The target is a winged helix-turn-helix domain-containing protein from Methanosarcina sp. Z-7115.

Target sequence: MDMEDLNSKIGKTSRALYQKLEEGESALNRIISEKFSEGSSMDTEDLNLKIGEAAGVLYRRLEKGECTLSQIKNYLAENGFDASIAIMAIGWLAREDKIHAYKASNIWLLKLN

Starting minibinder: SDIEKEVLFIMGKMMLQAAMLIENGKPEEGLRLFEEMADELIEMIKDDPEFAKEIEEFLEDLLEELEERAKEQ

Modelled complex:
């Protein structure tokens, strides 16, 4: 499906979603900027480092076999990654085209590409 | 598919945004934003009801975790 067809089919609903996503991103950037101005070590580099570490752990787990979304969340929690970092790691690998979702035996699974 | 990859990425961003809002003194805003985005995300994929059901159930689990975080604030 090309971009014009996708926009045509989900344009109004998609617009509302992406507008809210922009609002959330602005709020996140303000929080990060405020913590950096206060001399906090929290910044985008620290956050990206944590996400990258979680993504690496996730990638290595998926080399052993596919998982459900819930199994991945629980596995990363067992490895010390908070849920927000864990879900972002899933999204990051998906954006990099390193994993995909598929249905097997009425269960949705994630696996390496 | 491209839409499935986009859904996974959006879930990551919305979870991170909500968690950060909750932890930085805006728990009601964080929860509201997550719930509204979750509703819109499900609307975006409603033509694939089996996928939408899976994502909805997962989002409900995430919301419970966010609600627990909000109580701790």
């Amino acid at each position: 499906m090309d971009m014009e067809d996708l926009n045509s089919k989900i344009g109004k609903t998609s617009r509302a979603l992406y507008q809210k996503l922009e609002e959330g991103e602005s709020a996140l950037n303000r929080i990060i900027s405020e913590k950096f101005s206060e001399g906090s070590s929290m910044d985008t580099e620290d956050l990206n480092l944590k996400i990258g570490e979680a993504a690496g752990v996730l990638y290595r787990r998926l080399e052993k076999g596919e998982c459900t979304l819930s199994q991945i969340k629980n596995y990363l929690a067992e490895n010390g990654f908070d849920a927000s970092i864990a879900i972002m790691a899933i999204g990051w690998l998906a954006r990099e085209d390193k994993i995909h979702a598929y249905k097997a035996s009425n269960i949705w699974l994630l696996k390496l590409n | 598919s491209d839409i499935e990859k986009e859904v996974l990425f959006i879930m990551g961003k919305m979870m991170l945004q909500a968690a950060m809002l909750i932890e930085n003194g805006k728990p009601e805003e964080g929860l509201r934003l997550f719930e509204e985005m979750a509703d819109e995300l499900i609307e975006m994929i409603k033509d694939d009801p089996e996928f939408a059901k899976e994502i909805e159930e997962f989002l409900e689990d995430l919301l419970e975790e966010l609600e627990e975080r909000a109580k701790e604030q």

Every structure and outcome here is a computed prediction, with no experiment to confirm it.

## Round 1: G12K/E40S/E50F

In the starting binder, Gly12 grazes target Ile87 and Met88, Glu40 rests on target Leu17 and Lys20, and Glu50 forms a salt bridge with target Lys103. Should the binder carry these mutations, its predicted affinity falls, so the start remains the current lead. Lys12 reaches target Met88 and Gly91, but Ser40 and Phe50 each let go of a target lysine. Giving up those charge pairings may be the cost.

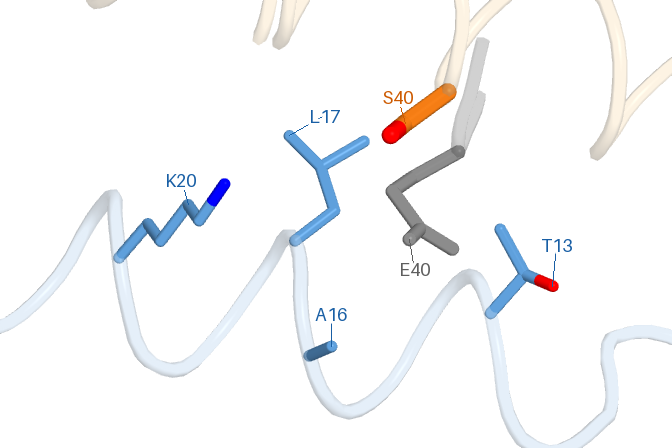
E40S near target Thr13, Ala16, Leu17 and Lys20, with the old side chain gray, the new one orange and target residues blue. Each close-up shows one of several predicted models, with close polar atoms joined by dashes; the text counts only contacts that most of the models share.

## Round 2: E4I/A19P/L21K

Along the binder's first helix, Glu4 touches target Trp108, Ala19 brushes target Ser84, and Leu21 sits against target Ala27 and Ile31. The computed call: far worse. The variant cannot be placed reliably. Proline plausibly disrupts the helix, though the three effects cannot be separated.

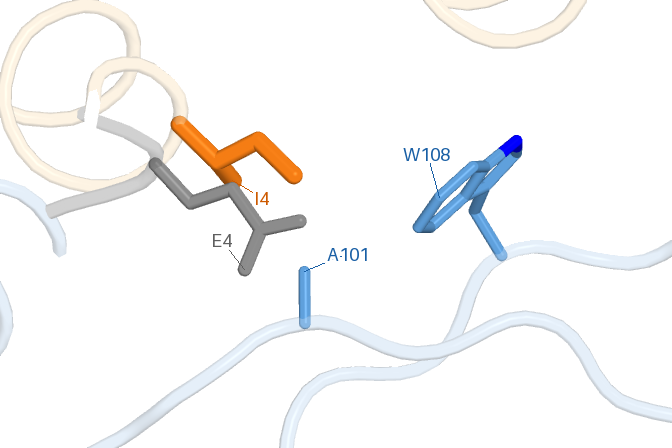
E4I with target Ala101 and Trp108.

## Round 3: L8Y/M15L

Binder Leu8 nestles among target Ile90, Ala94 and Leu110, while Met15 covers target Ala83, Ser84 and Ile87. The predicted verdict is a large loss. The binder shifts, leaving Tyr8 with only glancing contacts and Leu15 with just target Ile87. Tyrosine's hydroxyl may be unwelcome in this greasy patch.

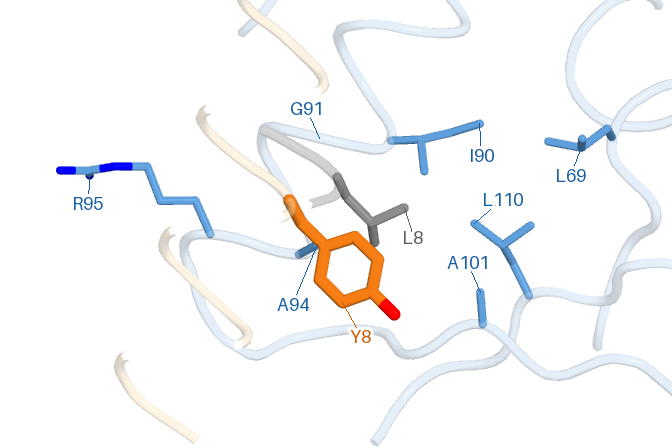
L8Y with target Leu69, Ile90, Ala94, Ala101 and Leu110.

## Round 4: F9D

Phe9, on the binder's first helix, lies against target Gly91 and Arg95. With F9D, predicted affinity rises sharply, and this becomes the current lead. Asp9 forms a salt bridge with target Arg95, suggesting that a carboxylate suits this positive spot better than an aromatic ring does.

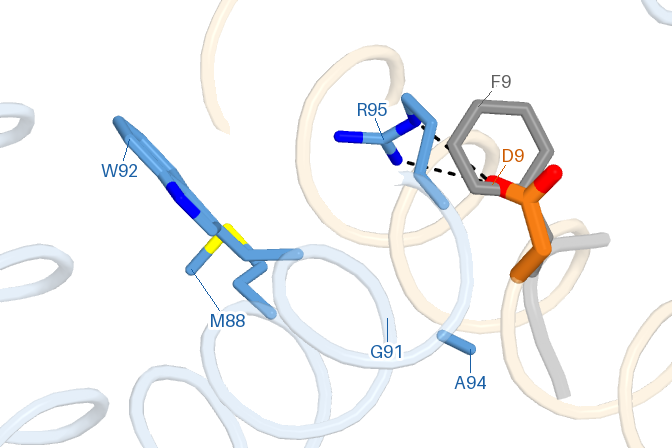
F9D with target Met88, Gly91, Trp92, Ala94 and Arg95.

## Round 5: L21P/E29F

Binder Leu21 contacts target Ala27 and Leu28, and second-helix Glu29 pairs with target Arg30. The prediction comes out far worse, with no dependable binding arrangement. Proline removes a helical backbone hydrogen bond and phenylalanine cannot form the salt bridge, so either could be responsible.

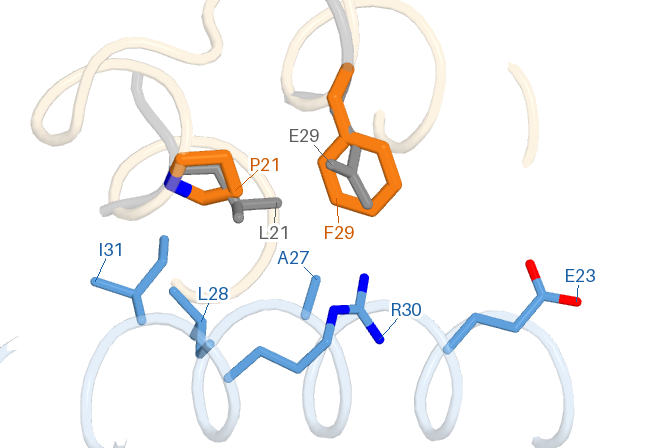
L21P/E29F laid onto the earlier design's pose, with target Glu23, Ala27, Leu28, Arg30 and Ile31.

## Round 6: D48N/F51Y

The binder's loop residue Asp48 and third-helix Phe51 both lean on target Trp108. The computed verdict: a large loss. Both changes are chemically modest, yet the complex becomes too uncertain for its contacts to explain why.

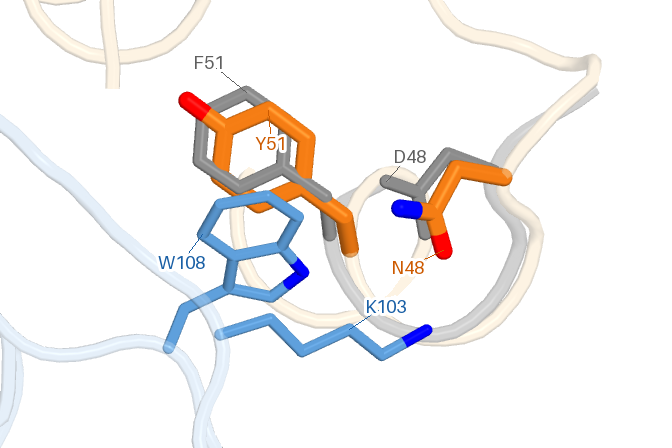
D48N/F51Y laid onto the earlier design's pose, with target Lys103 and Trp108.

## Round 7: E4S

Binder Glu4 spans target Ala101 and Trp108. Should it become serine, affinity is expected to fall. Ser4 keeps only the tryptophan contact, so glutamate's reach may matter, perhaps along with its charge.

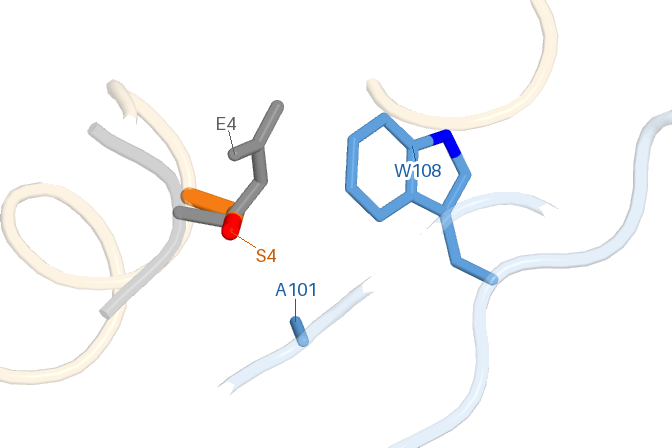
E4S with target Ala101 and Trp108.

## Round 8: K26R/M37A/E54D

Binder Met37, on the second helix, fits against target Leu17, Lys20 and Leu21. Loop residue Lys26 skims target Ile31, and Glu54 skims target Leu69 and Trp108. The modelled call is far worse. Arg26 settles on target Ile31, near positive Arg30, and Asp54 hydrogen-bonds to target Trp108, but Ala37 hardly reaches anything. Losing methionine's packing is a likely cause, though it is not tested alone.

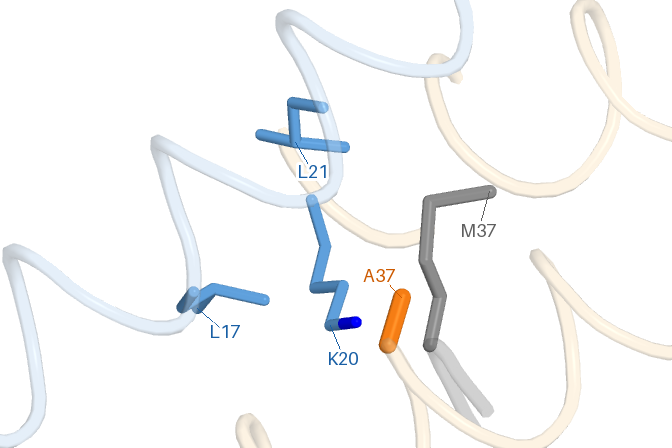
M37A with target Leu17, Lys20 and Leu21.

## Round 9: E4K/L41V/L62E

Binder Glu4 touches target Ala101 and Trp108, Leu41 just reaches target Leu17, and third-helix Leu62 covers target Ala83 and Ile87. The predicted result is a heavy loss. Lys4 and Val41 keep similar contacts, while Glu62 leaves its patch to pair with target Lys73. That salt bridge may not repay the lost packing, and the charge reversal at binder position 4 could also hurt.

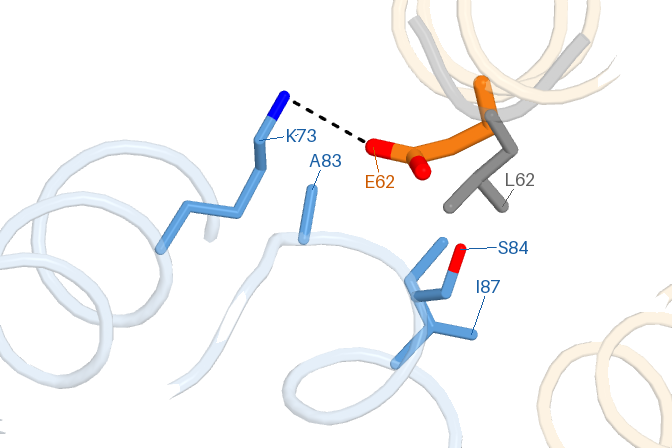
L62E with target Lys73, Ala83, Ser84 and Ile87.

## Round 10: L8F/K13R/M15T

On the binder's first helix, Leu8 meets target Leu69, Ile90 and Leu110, Lys13 sits by the like-charged target Arg95, and Met15 covers target Ser84, Ile87 and Met88. With all three mutations, predicted affinity rises, and they join the current lead.

Phe8 adds target Ala101, Arg13 gains target Leu21 while staying near Arg95, and Thr15 keeps methionine's partners. A ring with no hydroxyl may fill the hydrophobic patch better, but the credit belongs to the set.

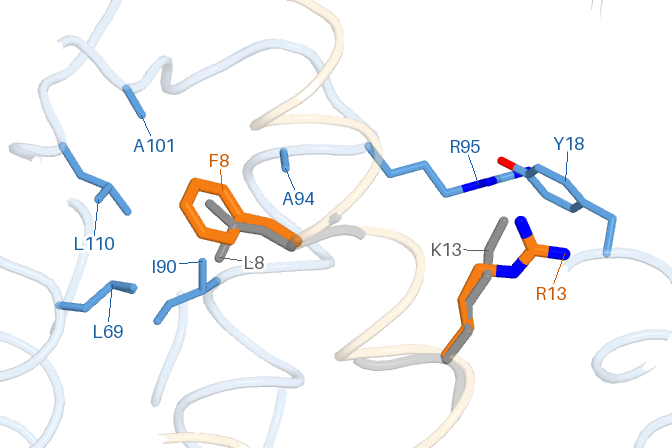
L8F/K13R with target Tyr18, Leu69, Ile90, Arg95, Ala101 and Leu110.

## Round 11: E4F/L62F/E65D

Binder Glu4 rests on target Ala101 and Trp108, and Leu62 on target Ala83, Ser84 and Ile87. Binder Glu65 hydrogen-bonds to the target backbone at Ala83 and Ser84, and to that serine's side chain. The computed call: much worse.

Asp65 loses those bonds, probably because it is shorter, and Phe62 drops target Ala83. Phe4 spreads onto target Leu69 and Leu110 as Phe8 loses target Ala101 and Leu110, hinting that the two rings compete for space.

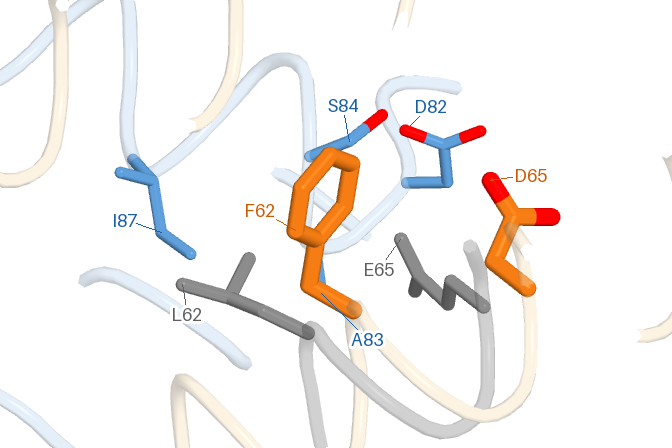
L62F/E65D with target Asp82, Ala83, Ser84 and Ile87.

## Round 12: K26R

Lys26, in the binder's first loop, now rests on target Ile31. The predicted verdict is neutral, and the current lead keeps lysine. Arg26 holds the same contact and approaches target Arg30 at no apparent net cost, making it an unlikely explanation for round 8.

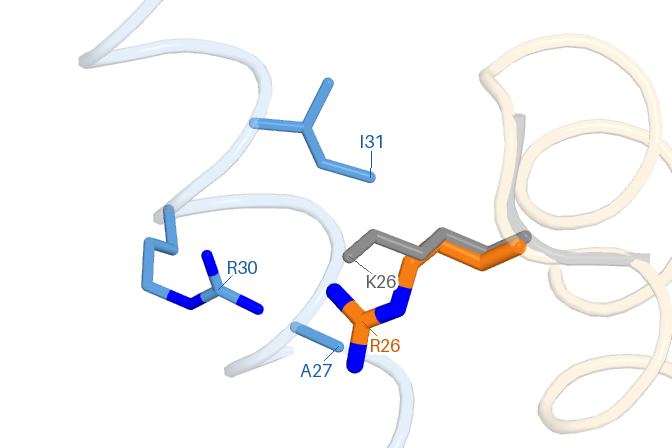
K26R with target Ala27, Arg30 and Ile31.

## Round 13: Q17I/L21A

Binder Gln17 hydrogen-bonds to the backbone of target Leu21 and touches target Gly24 and Leu28. The binder's own Leu21 covers target Ala27 and Leu28. Should both change, modelled affinity falls. Ile17 still makes contact but cannot form that hydrogen bond, and Ala21 only grazes target Leu28. Either loss could account for the drop.

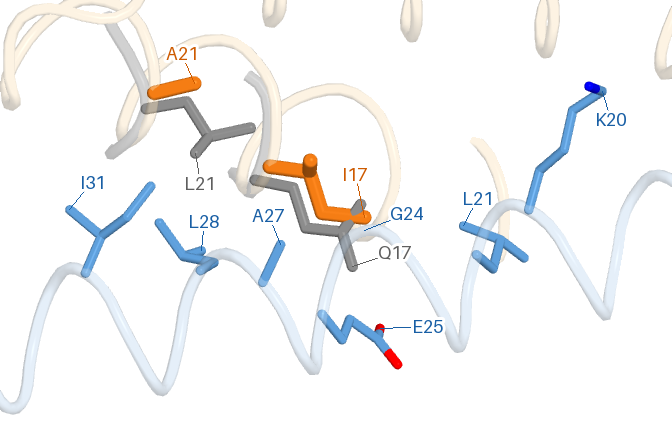
Q17I/L21A with target Leu21, Gly24, Glu25, Ala27 and Leu28.

## Round 14: I10E/L21M/F58V

Binder Ile10 lies on target Leu17, Tyr18 and Leu21, binder Leu21 on target Ala27 and Leu28, and Phe58 on target Leu69, Lys73 and Ile87. The prediction calls this far worse. Glu10 and Met21 make no lasting contact, and Val58 retains only target Ile87. Thinning three hydrophobic contacts at once is probably too much.

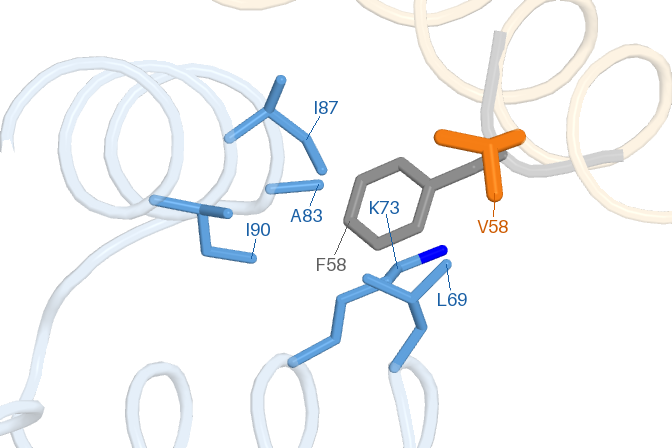
F58V with target Leu69, Lys73, Ala83, Ile87 and Ile90.

## Round 15: R69S

Arg69, near the end of the binder's third helix, only brushes target Asp82. The computed verdict is essentially no change, so the mutation is left behind. Ser69 has no stable partner, suggesting that this edge position contributes little.

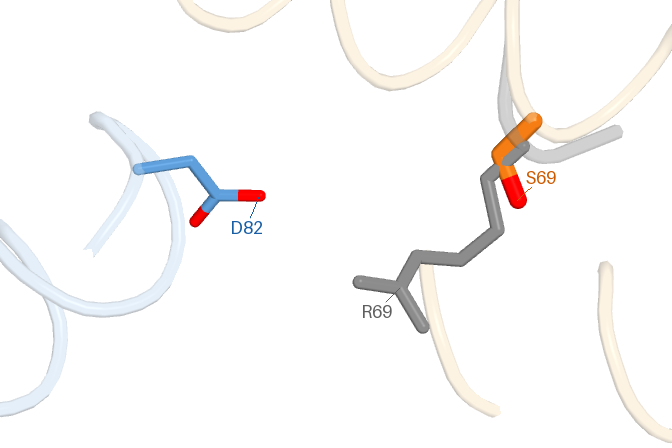
R69S with target Asp82.

## Round 16: M20L/E54D

Binder Met20 contacts target Leu28 and Thr44, while Glu54 lightly touches target Leu69 and Trp108. With this pair, predicted affinity rises, and both enter the current lead. Leu20 adds target Met42 and Leu47, whereas Asp54 stays peripheral. A snugger leucine fit is a plausible reason, though neither mutation is tested alone and binder Asp48 also gains a hydrogen bond to target Trp108.

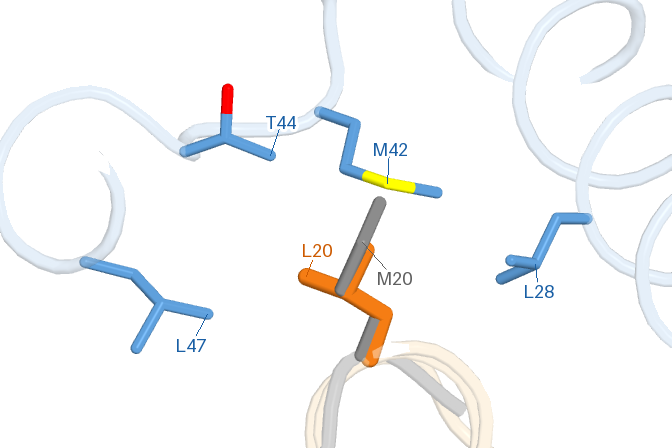
M20L with target Leu28, Met42, Thr44 and Leu47.

## Round 17: M11A/D47F

Binder Met11 touches target Ile87, and Asp47, in a binder loop, has no consistent partner. The modelled call: about the same, so the current lead stands. Ala11 still reaches target Ile87, and Phe47 finds target Leu6 and Ile10. The added contacts may be worth little, or the two mutations may offset each other.

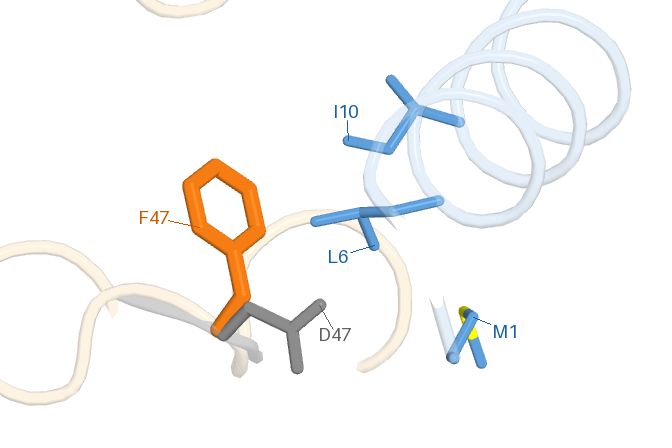
D47F with target Met1, Leu6 and Ile10.

## Round 18: E4L/E43G

Binder Glu4 sits against target Ala101 and Trp108, and second-helix Glu43 forms a salt bridge with target Lys9. The predicted verdict is a steep loss. Leu4 keeps both neighbors, but Gly43 loses the bridge. Glycine may also loosen the helix, and removing the charge at binder position 4 could contribute.

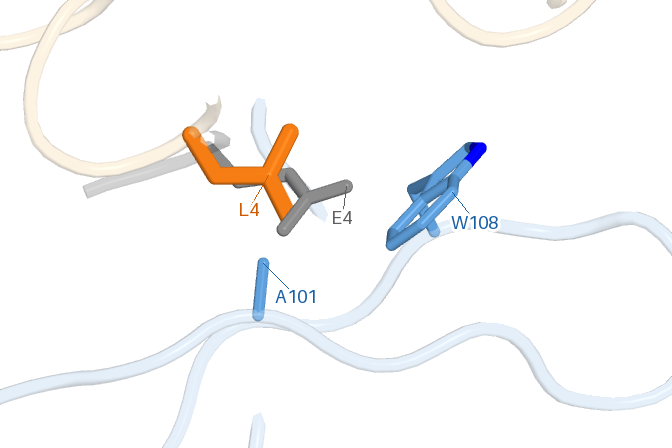
E4L with target Ala101 and Trp108.

## The final design

The best design carries L8F/F9D/K13R/M15T/M20L/E54D, from rounds 4, 10 and 16. It is predicted to be far better than the start, with a confidently modelled interface.

Final sequence: SDIEKEVFDIMGRMTLQAALLIENGKPEEGLRLFEEMADELIEMIKDDPEFAKDIEEFLEDLLEELEERAKEQ

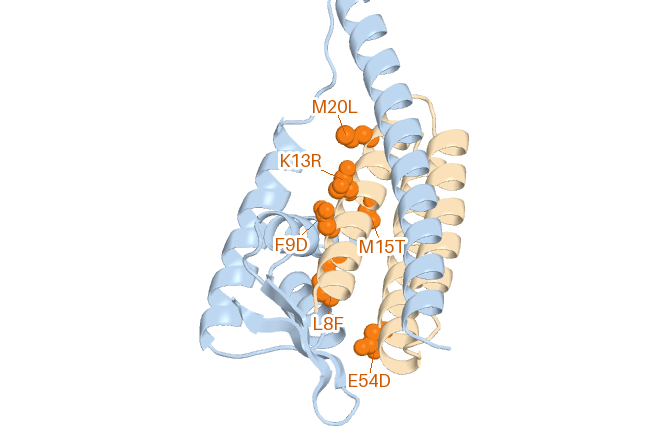
The final complex, with the target pale blue, the binder pale orange and side chains that differ from the start as orange spheres.

## What this target wants

The predictions most clearly favor aspartate at binder position 9, beside target Arg95, although the salt bridge seen in round 4 is only a packing contact in the final model.

They also favor well-fitted hydrophobic side chains: Phe8 against target Leu69, Ile90, Ala101 and Leu110; Leu20 and Leu21 around target Leu28; Ile10 and Met37 on target Leu17; and Phe58 and Leu62 over target Ile87. Around these, they favor polar groups that reach their partners, with Gln17 and Glu65 bonding to the target backbone and Glu43 and Glu50 pairing with target Lys9 and Lys103. Near target Trp108, they favor keeping Glu4, Asp48 and Phe51. Most of these preferences are inferred from grouped mutations, while single changes suggest some freedom at binder positions 26 and 69.

The predictions lean against proline or new glycine in the binder's helices, tyrosine at position 8, and shrinking or charging the main hydrophobic contacts. Every variant that replaces binder Glu4 or Leu21 is predicted to fare worse.